# A helical minibinder against methylated-DNA--[protein]-cysteine S-methyltransferase

The binder covered a helical face and its flanking loops on methylated-DNA--[protein]-cysteine S-methyltransferase from an Actinomycetes bacterium. Every structure and binding effect described here was computed rather than measured.

Target sequence: MLGIGECPWRRRHPTRTGHGARTEQLTVASSLTWAIVTTPLGRFAIGGTEVAITTVLLPHEVSESDLDTDPSHLVGDAARQLDEFVTGTRRTFDLALSSEGTVFQEAVWQSLSMIDYGEIRSYGWVGDQVGSPKGPRAVGQALGKNPIPIFRPCHRVVGASGLGGYGGGLALKRALLELEGVDARYL

Starting binder, 68 residues: MIIESYDEETYKRIYRKIYNLTIADYKATGDEEKFKEGFKFADLFQKAFRNDKEKAQKTLEAFYKFIQ

Modelled complex:
Amino acid sequence: MLGIGECPWRRRHPTRTGHGARTEQLTVASSLTWAIVTTPLGRFAIGGTEVAITTVLLPHEVSESDLDTDPSHLVGDAARQLDEFVTGTRRTFDLALSSEGTVFQEAVWQSLSMIDYGEIRSYGWVGDQVGSPKGPRAVGQALGKNPIPIFRPCHRVVGASGLGGYGGGLALKRALLELEGVDARYL
Amino acid sequence: MIIESYDEETYKRIYRKIYNLTIADYKATGDEEKFKEGFKFADLFQKAFRNDKEKAQKTLEAFYKFIQ
Repeated sequence: MLGIGECPWRRRHPTRTGHGARTEQLTVASSLTWAIVTTPLGRFAIGGTEVAITTVLLPHEVSESDLDTDPSHLVGDAARQLDEFVTGTRRTFDLALSSEGTVFQEAVWQSLSMIDYGEIRSYGWVGDQVGSPKGPRAVGQALGKNPIPIFRPCHRVVGASGLGGYGGGLALKRALLELEGVDARYL
Repeated sequence: MIIESYDEETYKRIYRKIYNLTIADYKATGDEEKFKEGFKFADLFQKAFRNDKEKAQKTLEAFYKFIQ
């Protein structure tokens, strides 16, 4: 890991340009609703339609003034599951998820569901699953654009010589790994 | 195909199979719409496996008809 704070990659939201641009694109198909989840790791926001969770906002991204706080039952259930996960009483999620990315992005994001709670994998391992040897940088770029972090656990992917990057910052990544019982001292 | 157990090892094995078949089909056909639909089955299976055994079984059966 190089330098204080920033790594070679940062979390990105390909459809997010500020306070709600992504939600406008999704309104054509279904209305989005949101739930705010206050946890010891910060405040998260979960967004979704009536049929799927589409978005998790990490604490630095959350603004209450821009979110509909009357969640659907599905979004409310996801909020409860996130709360249970952060408080240590849930290890797996039973949520309907939906994301919109390139073929490569989707393959990367979907492979994350094969990484168990409390386990880590390398960027190379992810590249092997998707069957494209584009290397760790391309995998990292795709992980940084994960629209549904935690539920698709990009925090479980680490570099050969350190944590790598994380859209919510390395302090949050380390806290998530430690919550899961990963000894992050070796990363 | 019948799901014989509902433990985490069985979940992982089946999820990996859905994933691998979806990837393999895309490599053979280049069909992006079908690729995305295959992953919708993966997400549906993940949701159902731990919550609704009948739906998990039906999702898996539907996936195999879809991917063939």

On the target, the central helix presented V103, A107, Q110 and M114. D116 and Q129 lay against binder helix 1, while R152 and the loop from T92 to L97 met helix 2 and the loop after it.

## D43->S

D43->S, in binder helix 2, ranked worse than the parent sequence. The aspartate had packed on target L97, hydrogen-bonded to Q110 and formed a salt bridge with R152. Serine, shorter and uncharged, could not supply that bridge, and the variant had no reliable pose.

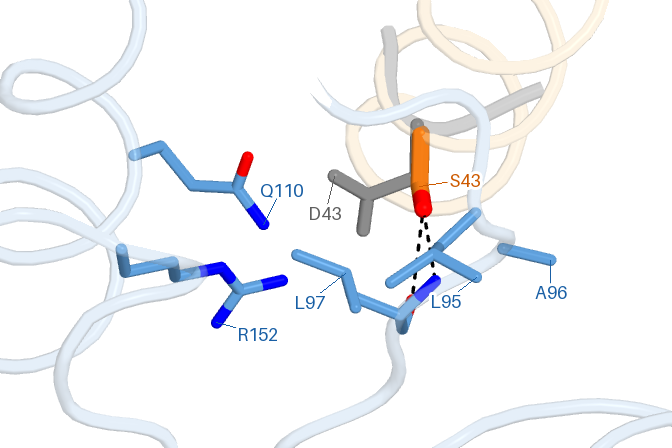
D43->S near target L97, Q110 and R152, with the old side chain gray, the new one orange and target residues blue. Only one of the repeated predictions is pictured each time, with dashes for its possible hydrogen bonds; the text counts only contacts that most of the models share.

## E32->Q

Predicted affinity fell sharply with E32->Q. The helix 2 glutamate had rested on target V103, and the variant could not be placed with confidence. Glutamine keeps the shape but drops the charge, so charge may have mattered, although the V103 contact did not explain why.

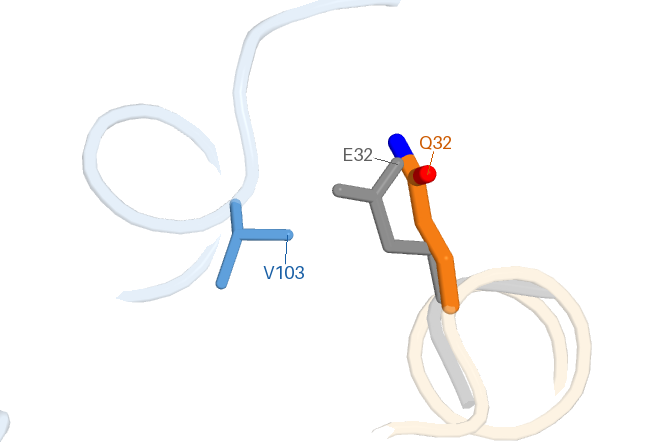
E32->Q beside target V103, with the variant laid onto the parent's pose.

## R50->Q

R50->Q was predicted to be strongly deleterious. From the binder loop, arginine had packed on target T92 and hydrogen-bonded to it and to the F93 backbone. The variant's position was uncertain, perhaps because glutamine lacks arginine's reach and charge.

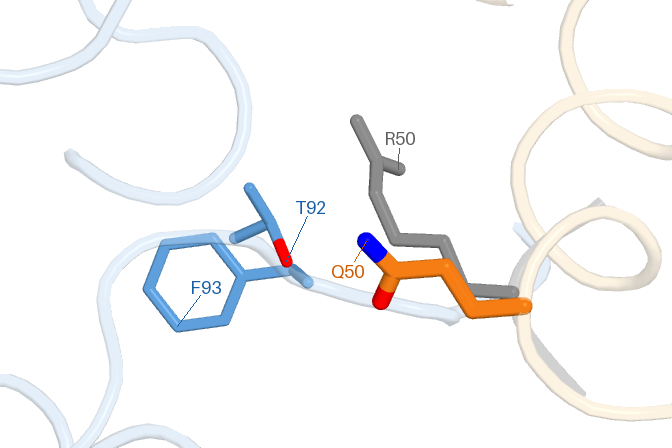
R50->Q near target T92 and F93, superposed on the parent's pose.

## K12->L

The helix 1 mutation K12->L ranked far worse. Lysine had lain against target D116 in a salt bridge. Leucine offers a carboxylate no partner, which probably explains why no convincing complex emerged.

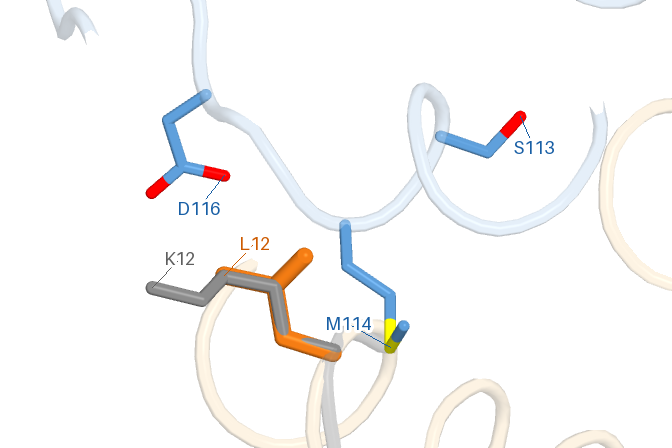
K12->L near target S113, M114 and D116, overlaid on the parent's pose.

## Y19->F

Predicted affinity rose substantially with Y19->F, which became the parent sequence. In helix 1, tyrosine had hydrogen-bonded to the target's A107 backbone and packed on Q110, S111, M114 and Q129. Phenylalanine gave up the bond, kept the packing and added V130. The hydroxyl may have cost more to bury than its bond repaid.

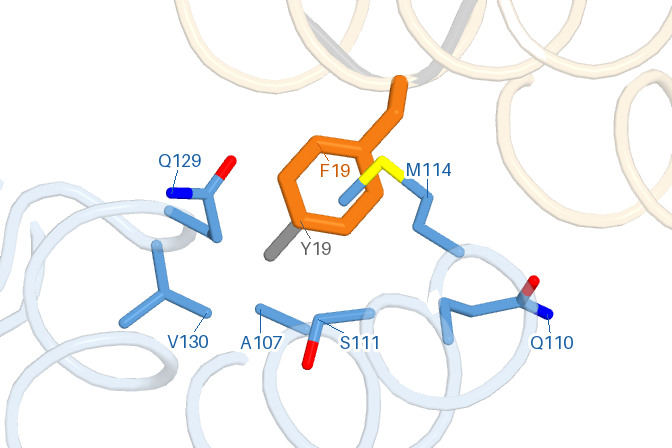
Y19->F among target A107, Q110, S111, M114, Q129 and V130, with the old binder laid onto the new pose.

## F19->H

F19->H ranked far below the new parent. Phenylalanine had filled the site around target M114 and V130, whereas the histidine variant had no dependable pose. A smaller, polar ring probably suited that site poorly.

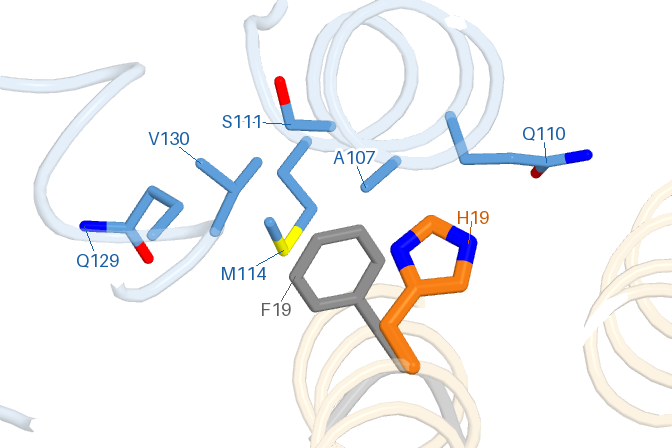
F19->H near target Q110, M114 and V130, placed on the parent's pose.

## F39->I

F39->I was predicted to be neutral and was not retained. The helix 2 phenylalanine had covered target E106, A107 and Q110. Isoleucine kept only Q110, but binder F19 now touched A107, possibly compensating for the smaller side chain.

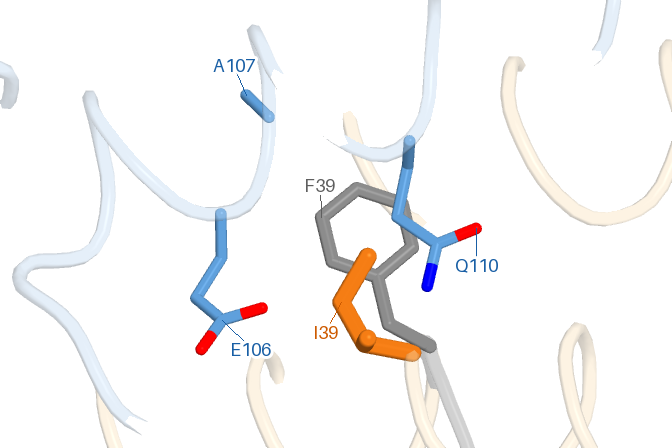
F39->I beside target E106, A107 and Q110.

## F19->I

With F19->I, predicted affinity decreased steeply. The ring had spanned target Q110, S111, M114, Q129 and V130, and without it the binding mode was unresolved. Hydrophobicity alone seemed insufficient, as a branched side chain cannot reproduce a broad, flat face.

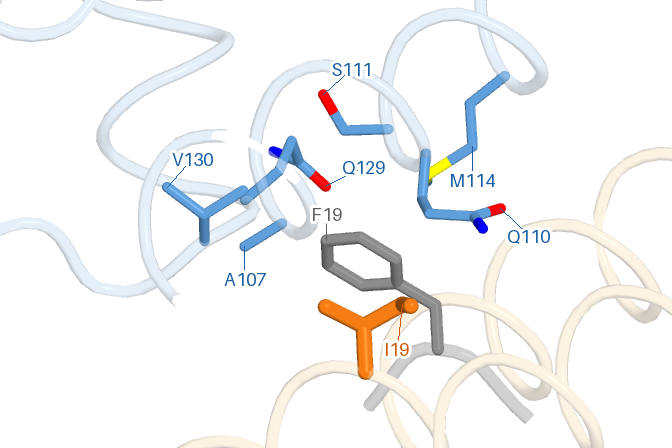
F19->I among target Q110, S111, M114, Q129 and V130.

## Y15->V

Y15->V, in helix 1, was predicted to be highly deleterious. Tyrosine had hydrogen-bonded to target Q110, including its backbone, and packed on S113 and M114. Valine has neither the reach nor the hydroxyl, and either loss could explain why no trustworthy pose was found.

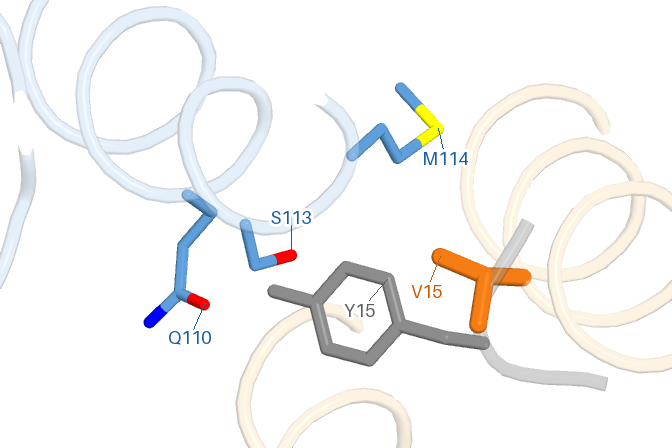
Y15->V near target Q110, S113 and M114.

## E32->L

E32->L ranked worse. Leucine only grazed target V103, where glutamate had packed. Binder F35 shifted from A107 to E106, F19 picked up A107, and binder E8 came close to the like-charged target D116. As with glutamine, losing the negative charge may have contributed.

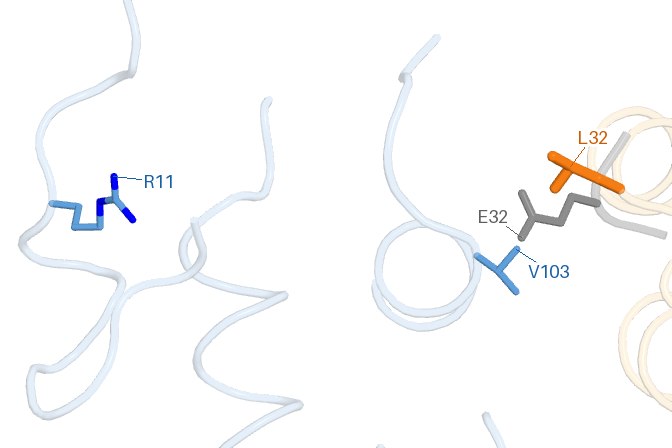
E32->L near target R11 and V103.

## Y26->E

A large decrease in predicted affinity followed Y26->E in helix 1. Both residues packed on target V103, and binder K27 gained a hydrogen bond to the G131 backbone, so the contacts did not account for the result. A carboxylate may be a poorer cover for valine than an aromatic ring.

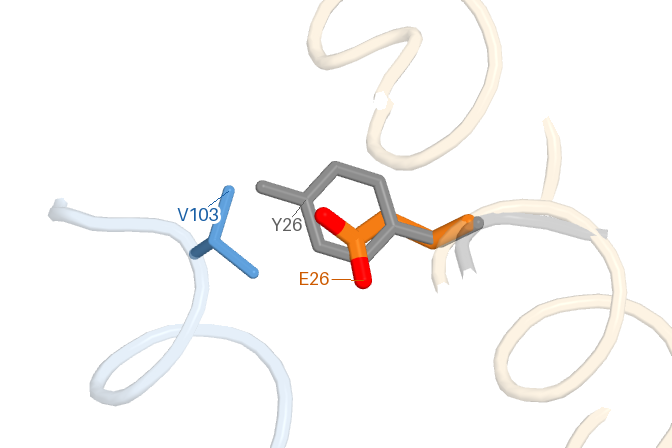
Y26->E beside target V103, with the old binder laid onto the new pose.

## E32->D

E32->D was predicted to be beneficial and joined F19 in the parent sequence. Aspartate still packed on target V103, while binder K47 lost a hydrogen bond to the D94 backbone, leaving the gain unexplained by contacts. Together with glutamine and leucine, this suggested a preference for a short acid, perhaps because target R10, R11 and R12 lay nearby.

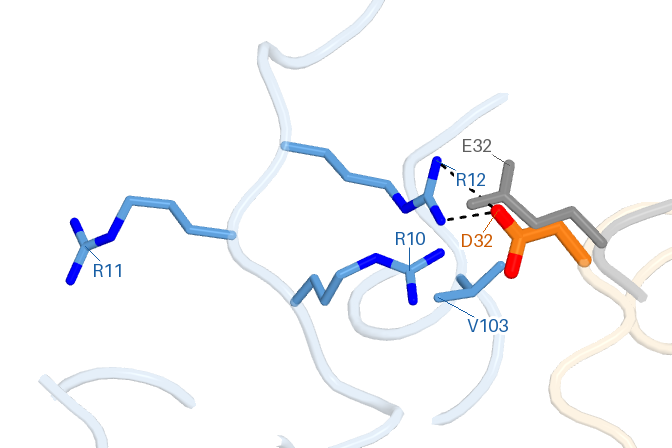
E32->D with target R10, R11, R12 and V103.

## K36->Q

K36->Q ranked much worse. In the parent, this helix 2 lysine hydrogen-bonded to the target's G101 backbone and lay along V103. The variant did not dock convincingly, suggesting that a shorter, neutral donor was an inadequate replacement.

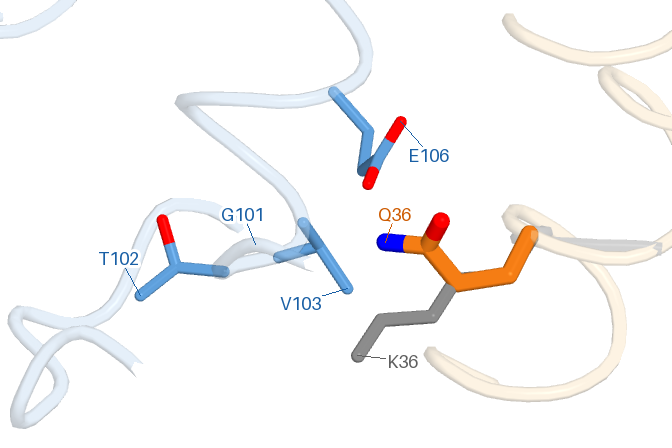
K36->Q near target G101, V103 and E106, superposed on the parent's pose.

## F35->W

Predicted affinity dropped markedly with F35->W in helix 2. Phenylalanine had packed on target W9, V103 and A107; tryptophan left W9 and added T102 and E106. Binder K47 regained its D94 backbone bond, but D32 lost V103, K36 lost its G101 bond, and the F39 backbone lost a hydrogen bond to Q110. The larger ring apparently displaced its neighbours.

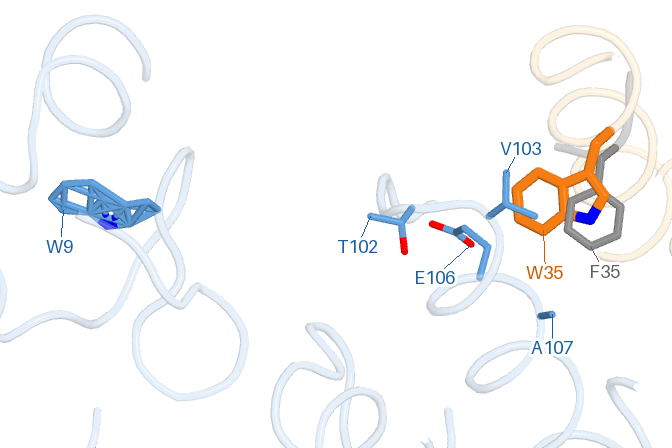
F35->W among target W9, T102, V103, E106 and A107.

## F35->Y

F35->Y was also predicted to be strongly deleterious. Tyrosine kept target V103 and A107 but lost W9, while binder K47 traded packing on A96 for the D94 backbone bond. Both substitutions added bulk and a polar group and lost W9, suggesting a snug, nonpolar site.

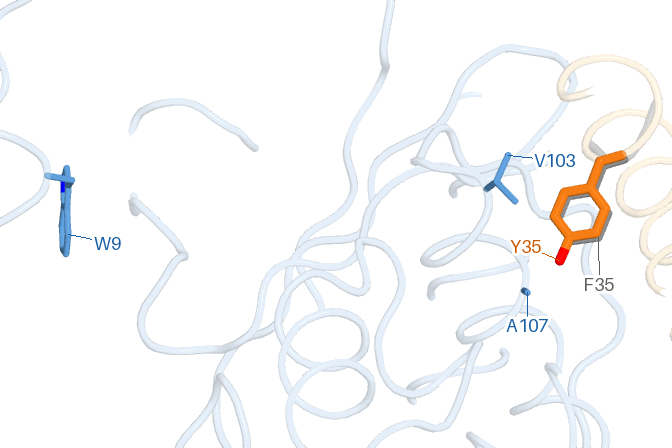
F35->Y beside target W9, V103 and A107.

## K36->E

K36->E ranked far worse than the parent. Glutamate cannot donate lysine's hydrogen bond to the target's G101 backbone, and no credible pose was obtained. Repulsion from nearby target E106 was possible, but the glutamine result suggested that losing lysine was costly in itself.

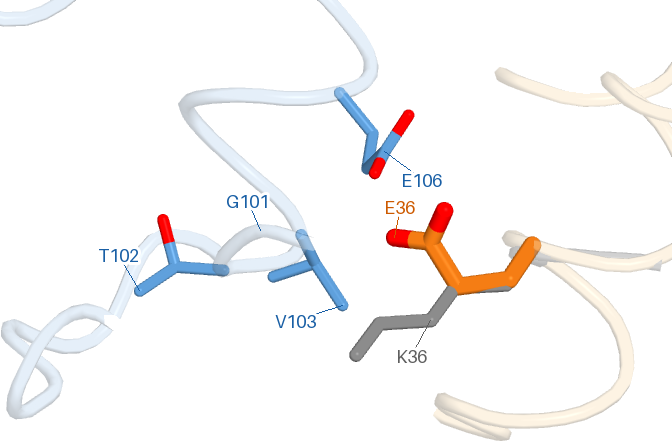
K36->E near target G101, V103 and E106, overlaid on the parent's pose.

## K47->A

K47->A gave a large increase in predicted affinity and was carried forward. The helix 2 lysine had packed on target L95 and A96, whereas alanine touched only A96. Binder Q46 gained a hydrogen bond to the L95 backbone, and R50 gained packing on T92. Removing the long side chain probably let the helix settle against the target loop.

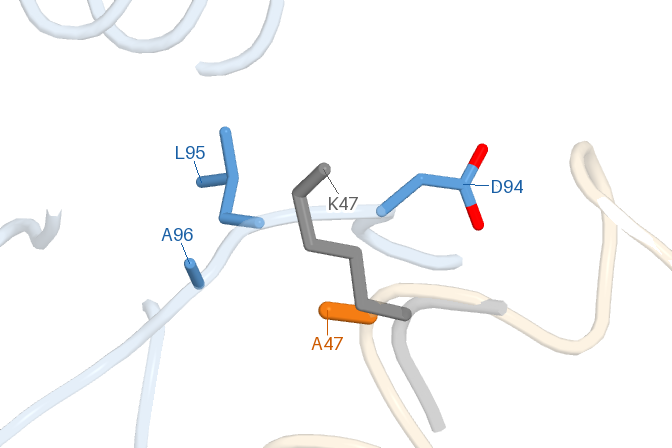
K47->A beside target D94, L95 and A96.

## What the target wants from a binder

The best design combined Y19->F + E32->D + K47->A. It ranked far better than the start, with a confidently predicted interface.

Final sequence: MIIESYDEETYKRIYRKIFNLTIADYKATGDDEKFKEGFKFADLFQAAFRNDKEKAQKTLEAFYKFIQ

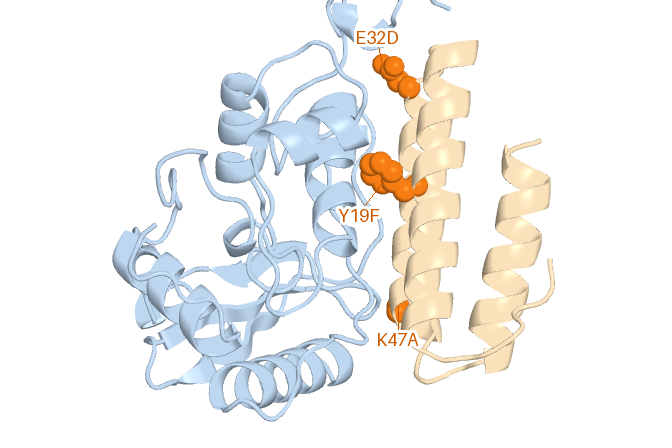
The final complex, with the target pale blue, the binder pale orange and side chains that differ from the start as orange spheres.

The predictions favored aromatic binder residues across the target's central helix: phenylalanine at 19 against M114, phenylalanine at 35 between W9, V103 and A107, and tyrosine at 15 bonding to Q110. Tyrosine was also preferred to glutamate at 26, where it finally packed on target P8 and W9. Position 39 tolerated isoleucine.

Around that core, the models favored charged binder residues: K12 paired with target D116, D43 with R152, K36 with the G101 backbone, and a short acid at 32 beside V103. R50 ended against target T92 and in a salt bridge with D94. A small side chain at 47 appeared to suit the neighbouring loop.

The changes to avoid, according to the predictions, were neutralizing or reversing those charges, putting polar or branched residues at 19, shrinking 15, and enlarging the ring at 35.